Researcher: A leucine near the target's C-terminus sits in a short helix, flanked by acidic residues and met by tyrosines from the binder. The target is a bacterial protein, or one domain of it, annotated as similar to mannose-6-phosphate isomerase/mannose-1-phosphate guanylyl transferase.

Its sequence is: MLSATPMNWRLVMKGDAVTENAIGREPKILHRSDWASHDQLWKGDVQGKDIGTEVTVLFYCTDEIGAGPLWHVHPYDEIFIVRNGNALFTIGDKKIEATAGDILLGPANVPHKYHNVGPGSLETTDIHVSESWIQTDLDDPELMAE

The starting 68-residue minibinder is: VSESAREYRELIRRNVERLVERLVAEGDGEGAERAYRQALRAKEELGDKPYYRALAKILREFNPDFRQ

Predicted structure:
């Protein structure tokens, strides 16, 4: 259906569209016990499809220096939020040092990794712009140089 | 190889050592032996598979901190 005017709000009939929106989407709360895989760890996930939205949230932690997600790629954007600690991110051909409070963008189809550089533990909240977690693991060129 | 890549490879190697030690401490002697033997074979068979890539695959298999 096409409109001669900008009508993104067009076809809002008295009661019908508002009723469908109000019925179709309810607010939701997930407590830590609903998403955390371990009681005391910042670790777990919520896929958007399970709560009716288009964003998936991952919670990651490690207390090991050098540990972190290995080289991989997603067909969608990812936002990394460093909650605690210090990390070295490799996004495409860029290396980025990040600390608590920093936010990074990993663009769709750009391979990336990060690891804890210490001192102490690393915690991140990683937002996938997708209702589902889709990941392709890759061979890391930094580990294949001969 | 860059200084950054060399440093990262050393972290990978050290994390495999820590993995083996933890598996032993947790009583998973079969897992520890398998991981250690794979790491040792990778070092000895340099022509078949890049060493550090093999170590990273061990970490991904055994240590969830290397998966996301």
């Amino acid at each position: 259906m096409l409109s001669a005017t900008p009508m993104n709000w067009r076809l809002v009939m008295k009661g019908d569209a508002v009723t469908e929106n109000a019925i179709g989407r309810e607010p939701k709360i997930l407590h830590r016990s609903d998403w955390a895989s371990h009681d005391q760890l910042w670790k777990g996930d919520v896929q958007g499809k399970d709560i009716g939205t288009e964003v998936t949230v991952l919670f990651y932690c490690t207390d090991e220096i050098g540990a972190g997600p290995l080289w991989h790629v997603h067909p969608y954007d990812e936002i990394f939020i460093v909650r605690n600690g210090n990390a070295l991110f490799t996004i495409g051909d860029k290396k980025i040092e990040a600390t608590a409070g920093d936010i990074l963008l990993g663009p769709a189809n750009v391979p990336h990794k990060y690891h804890n550089v210490g001192p102490g533990s690393l915690e991140t909240t990683d937002i996938h712009v997708s209702e589902s977690w889709i990941q392709t693991d890759l061979d890391d060129p930094e580990l294949m140089a001969e | 190889v860059s200084e950054s890549a060399r440093e990262y490879r050393e972290l990978i190697r050290r994390n495999v050592e820590r993995l083996v030690e933890r598996l032993v401490a947790e009583g998973d002697g079969e897992g520890a032996e398998r991981a250690y033997r794979q790491a040792l074979r990778a070092k000895e068979e340099l022509g078949d598979k890049p060493y550090y890539r093999a170590l990273a695959k061990i970490l991904r298999e055994f240590n969830p901190d290397f998966r996301q």

Modeller: That is target Leu143. Every structure and binding outcome we discuss is computed, and none is measured.

Researcher: Is the binder variant with Ala5Met and Gln68Leu a gain, a loss or neutral for binding?

Modeller: A large predicted loss. In the starting binder, Ala5 in helix 1 rests against target Glu142, and the terminal Gln68 against target Leu58 and Trp133. The variant cannot be placed reliably on the target, and neither substitution can be blamed separately.

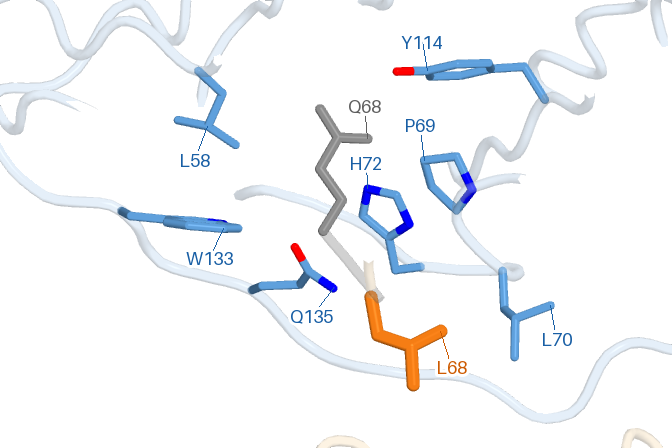
Gln68Leu near target Leu58, Pro69 and Trp133, with the old side chain gray, the new one orange and target residues blue. Throughout, dashed lines are the polar contacts of just the one model drawn; the discussion ignores those that don't recur across predictions.

Researcher: Is the binder improved by Gln68His?

Modeller: It appears not; predicted binding hardly changes. Histidine keeps target Leu58 and Trp133, reaches Pro69, and hydrogen-bonds to Tyr114 and Asp126. The added bonds may only repay the cost of taking polar groups out of water.

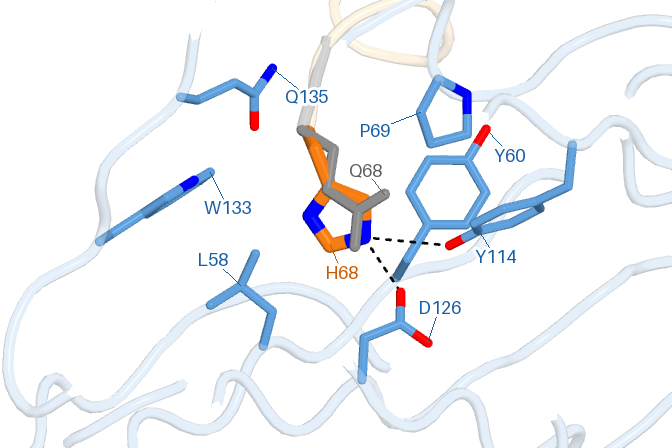
Gln68His with target Leu58, Tyr114, Asp126 and Trp133.

Researcher: Would ordering Ala5Pro with Lys49Asn give me a better binder?

Modeller: No, a far worse one is predicted, with no dependable bound arrangement. Binder Lys49 in helix 3 only grazes target Glu146 to begin with. Proline lacks a backbone amide hydrogen and could disturb helix 1 where Ala5 meets target Glu142, but its effect isn't isolated.

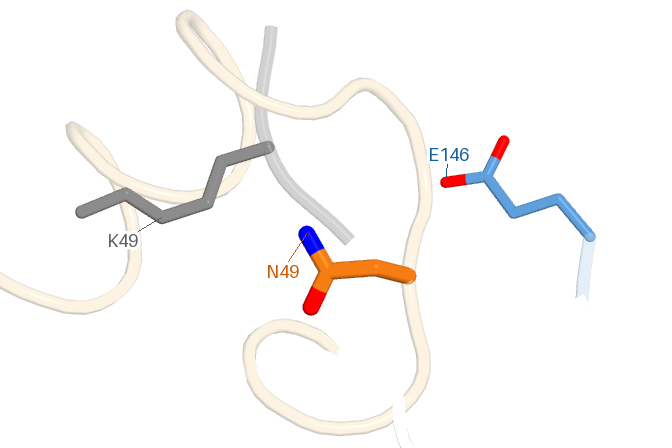
Lys49Asn beside target Glu146, with the variant laid onto the earlier design's pose.

Researcher: How would you label Arg18Tyr: gain, loss or neutral?

Modeller: Neutral, as modelled. The arginine in helix 1 just brushes target Ile65, and tyrosine finds no lasting partner, so there seems little to gain or lose.

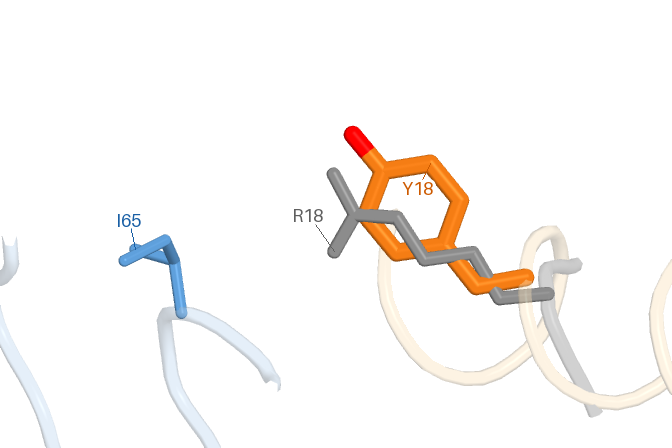
Arg18Tyr beside target Ile65.

Researcher: Does Arg22Met improve the binder?

Modeller: Apparently not; computed binding stays about level. This helix 1 arginine forms a salt bridge with target Glu64, which methionine scarcely reaches. The bridge seems dispensable, as ion pairs competing with water often are.

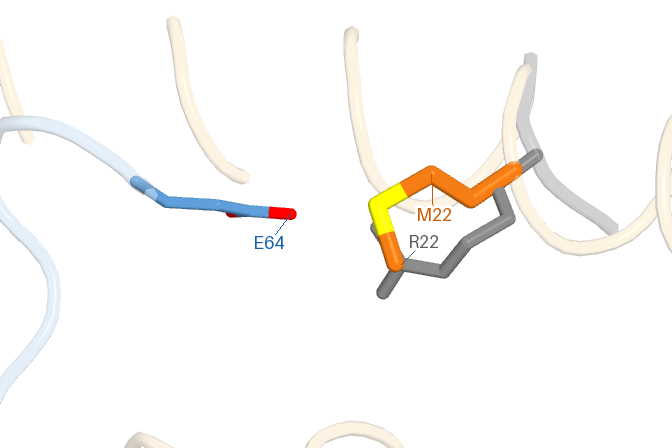
Arg22Met beside target Glu64.

Researcher: Would I get a better binder by ordering Gln68Ser?

Modeller: No, an equivalent one is expected. Serine gives up target Leu58, stays against Trp133, and hydrogen-bonds to His72 and Gln135. The binder's last position apparently accepts polar side chains of quite different sizes.

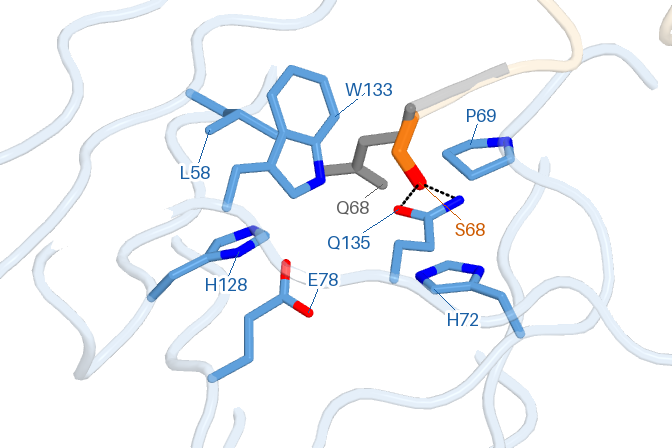
Gln68Ser with target Leu58, His72, Trp133 and Gln135.

Researcher: Gain, loss or neutral for Asp65Met?

Modeller: A predicted loss. In the binder's tail, Asp65 forms a salt bridge with target Lys43, a hydrogen bond to Thr62, and backbone bonds to Tyr60 and Gly68. Of those partners, methionine keeps only Tyr60. That polar network seems worth having, even though it puts the aspartate near the negative charges of target Asp63 and Glu64.

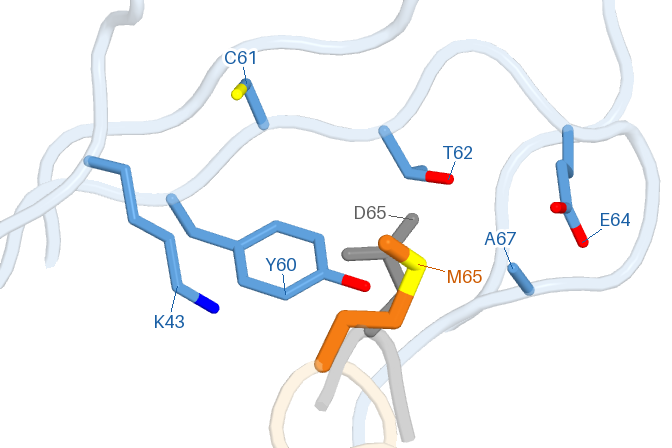
Asp65Met with target Lys43, Tyr60 and Thr62.

Researcher: Is the binder improved by Leu11Tyr together with Phe66Gly?

Modeller: It appears not; modelled binding worsens. In helix 1, tyrosine keeps leucine's contacts with target Gly66 and His115 and adds Ile65. In the tail, glycine loses the phenyl ring's packing against target Gly66, Ala67 and Leu70. Uncovering that patch and loosening the tail could explain the result, though the tyrosine may contribute.

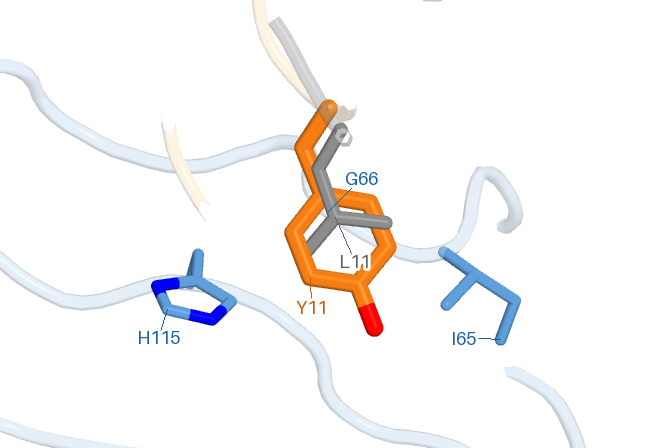
Leu11Tyr with target Ile65, Gly66 and His115.

Researcher: Would ordering Tyr8Glu with Tyr52Leu get me something better?

Modeller: No, a much worse binder is predicted. Binder Tyr8 in helix 1 lies against target Lys113, His115 and Leu143. Glutamate makes salt bridges with target Lys95 and Lys113, but loses Leu143 and sits near the like-charged Glu142. In helix 3, binder position 52 still touches target Leu143 as leucine. I suspect the bridges cannot replace the ring at position 8, but both tyrosines change together.

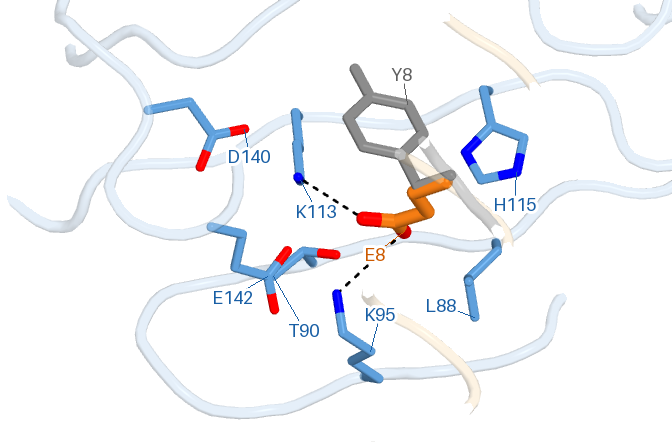
Tyr8Glu with target Lys95, Lys113, His115 and Glu142.

Researcher: Which label fits Arg9Glu with Arg53Gly: gain, loss or neutral?

Modeller: A large computed loss, with no trustworthy placement on the target. Binder Arg9 in helix 1 originally hydrogen-bonds to the backbone of target Glu142 and Ala145. Binder Arg53 in helix 3 pairs with target Asp139 and leans on Met144. The variant brings negative charge toward an acidic stretch and puts flexible glycine in a helix; either could hurt.

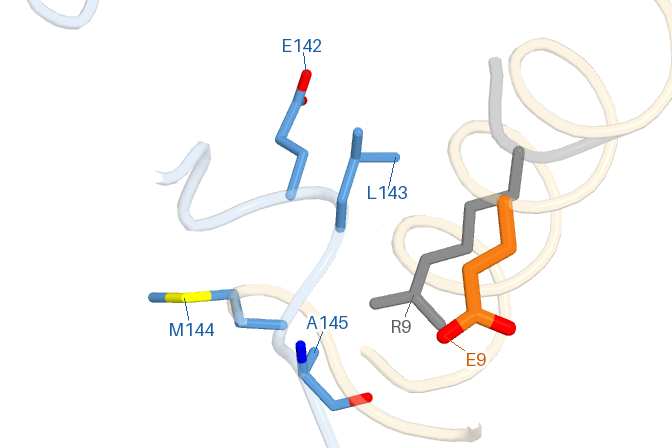
Arg9Glu near target Glu142 through Ala145, with the variant laid onto the earlier design's pose.

Researcher: Is the binder improved by Arg9Gln?

Modeller: It appears so; predicted binding is better, and this variant replaces the starting design as the current lead. Glutamine keeps the bond to the backbone of target Glu142 and drops the one to Ala145, while binder Ala56 gains contact with target Leu70. A shorter, neutral hydrogen-bond donor seems sufficient, though the contacts don't fully explain its advantage.

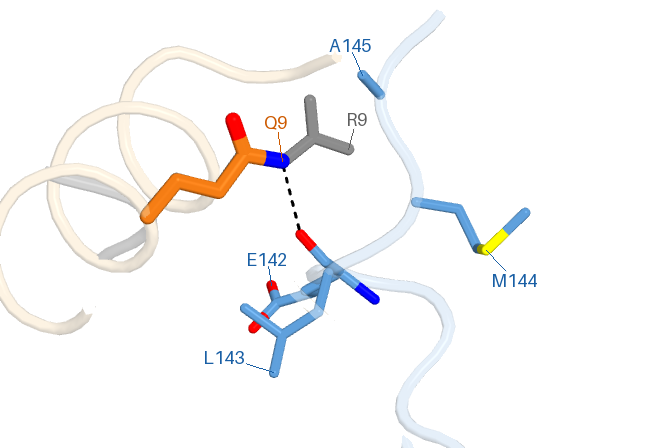
Arg9Gln with target Glu142, Leu143, Met144 and Ala145.

Researcher: Would adding Arg18Pro give me a better binder than I have now?

Modeller: No, the prediction is far worse, and no convincing complex emerges. The arginine hardly touches target Ile65, and tyrosine is tolerated there. The likely trouble is proline breaking the backbone hydrogen bonding of helix 1.

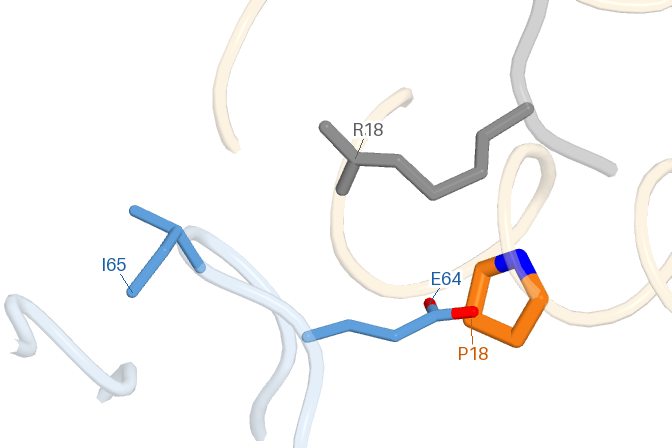
Arg18Pro near target Glu64 and Ile65, with the variant laid onto the earlier design's pose.

Researcher: Is Asn15Leu with Lys49Arg a gain, a loss or neutral?

Modeller: A large predicted loss against the current lead. In helix 1, leucine trades asparagine's hydrogen bond to the backbone of target Ile65 for packing against Glu64, Gly66 and Ala67. Binder position 49 keeps its backbone bond to target Ala145, but binder Ala56 loses target Leu70, and binder Asn63 its bond to target Glu64. Leucine may shift the fit against this target loop, although the arginine cannot be ruled out.

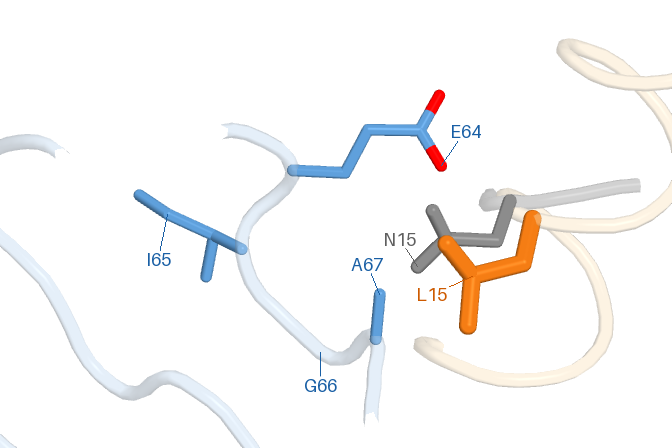
Asn15Leu with target Glu64, Ile65, Gly66 and Ala67.

Researcher: Does Pro50Ala with Ala54Leu improve the binder?

Modeller: It appears so; computed binding improves, and both join Arg9Gln in the current lead. Both lie in helix 3. Binder Pro50 touches target Met144, whereas neither new residue holds a steady contact with the target. Helix 1 changes partners, however: Tyr8 gains target Glu142, Ile12 gains target Leu143, and Gln9 bonds to the backbone of target Leu143 instead of Glu142. Binder Ser4 and Ala5 lose their packing against target Lys95 and Glu142, respectively. The helices may settle differently against each other, but neither substitution can be credited alone.

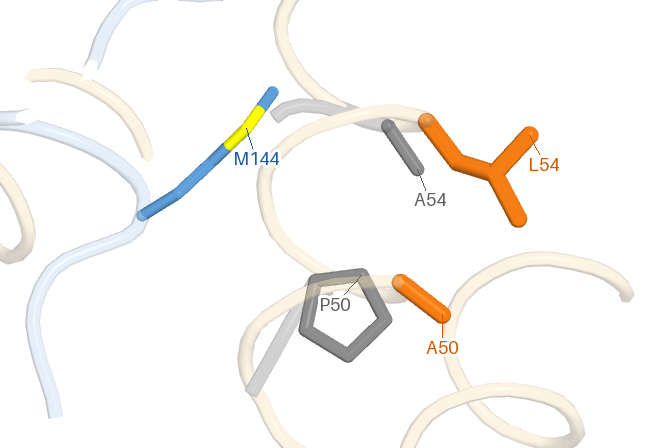
Pro50Ala and Ala54Leu with target Met144.

Researcher: Would ordering Ala5Tyr with Gln9Val give me a better binder than that?

Modeller: No, a far worse one is expected. Tyrosine packs against target Glu142 and Ala145, which alanine only skims, and bonds to the Ala145 backbone. Valine cannot make glutamine's hydrogen bonds to the backbone of target Leu143 and Ala145, and binder Leu11 and Ile12 lose target His115 and Leu143, respectively. The missing donor, valine's weak helix preference or the added bulk at position 5 could each matter.

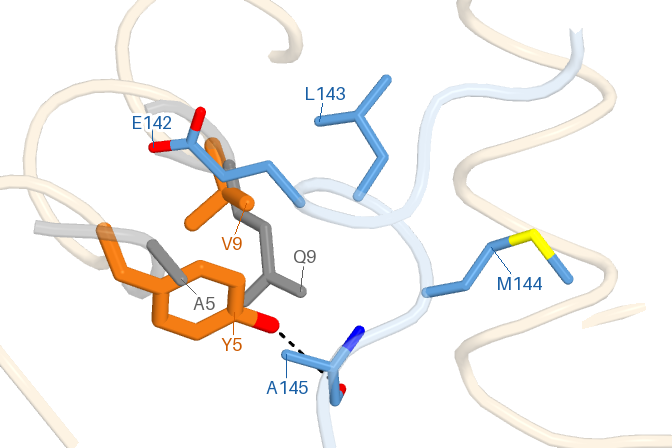
Gln9Val and Ala5Tyr with target Glu142, Leu143 and Ala145.

Researcher: Gain, loss or neutral for Val1Tyr with Gln9Tyr?

Modeller: A large loss, as modelled. At the binder's N-terminus, valine touches target Ala145 and Glu146, while tyrosine keeps only Ala145. Binder Tyr9 still packs against target Leu143 and bonds to the target backbone, at Glu142 and Ala145 instead of Leu143 and Ala145. These modest changes don't explain so large a drop.

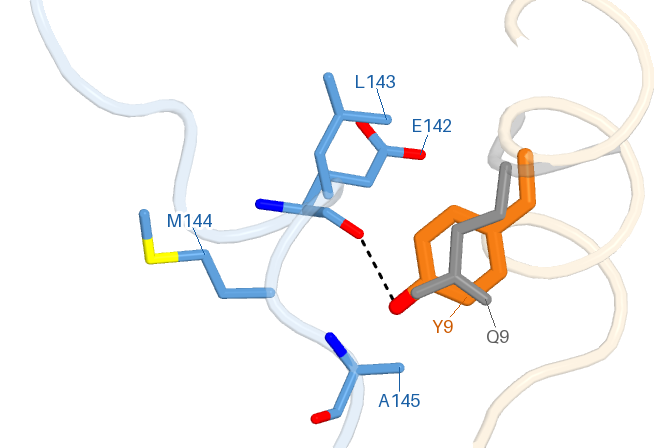
Gln9Tyr with target Glu142, Leu143 and Ala145.

Researcher: Is the binder improved by Ala5Ser with Asp65Glu?

Modeller: It appears not; predicted binding worsens. Serine rests more fully on target Glu142 than alanine does. Glutamate keeps the bonds to target Tyr60, Thr62 and Gly68 but loses the Lys43 salt bridge, and binder Asn63 loses its bond to target Glu64. Methionine at position 65 also loses that bridge, which suggests aspartate's length matters along with its charge, though serine may share the blame here.

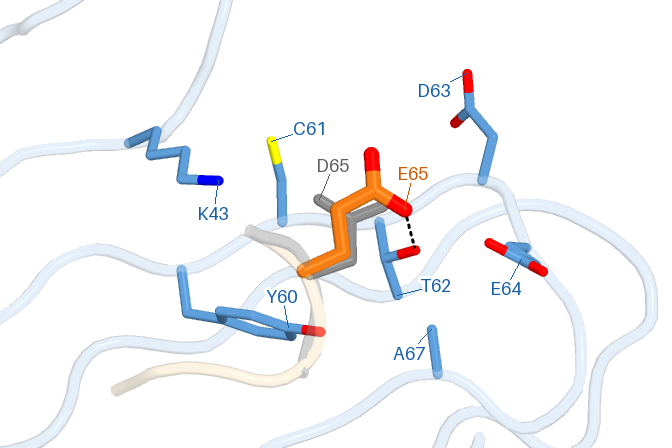
Asp65Glu with target Lys43, Tyr60, Thr62 and Glu64.

Researcher: Which design comes out best overall?

Modeller: The one carrying Arg9Gln, Pro50Ala and Ala54Leu. It is predicted to bind far better than the start, and its interface is modelled with confidence.

Its sequence is: VSESAREYQELIRRNVERLVERLVAEGDGEGAERAYRQALRAKEELGDKAYYRLLAKILREFNPDFRQ

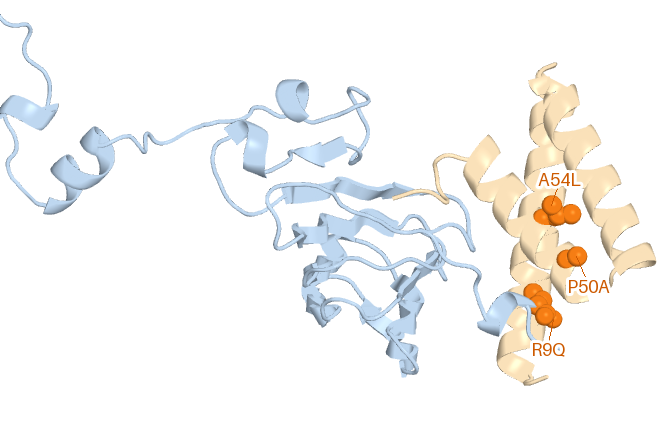
The whole final complex, with the target pale blue, the binder pale orange and the side chains of Arg9Gln, Pro50Ala and Ala54Leu as orange spheres.

Researcher: What does this target want from a binder?

Modeller: The predictions favor surrounding target Leu143 with aromatic and aliphatic side chains, here binder Tyr8, Ile12 and Tyr52, while glutamine at position 9 hydrogen-bonds to the target backbone. Binder Arg53 and Arg60 supply positive charge for target Asp139 and Asp137. Binder Leu11 and Phe66 give nonpolar cover around target Gly66, and the short acidic Asp65 engages target Lys43 and Thr62. Within helix 3, Ala50 and Leu54 are favored as a pair. Of these preferences, only Gln9 and Asp65 are backed by single substitutions; the rest come from contacts or paired changes.

Binder positions 18, 22 and 68 tolerate some variation without predicted benefit. The predictions argue against proline within helix 1 and against replacing Asp65. Less cleanly, they disfavor stripping out the interface aromatics or Arg53, bulk at position 5, leucine at 15, and glutamate, valine or tyrosine at 9.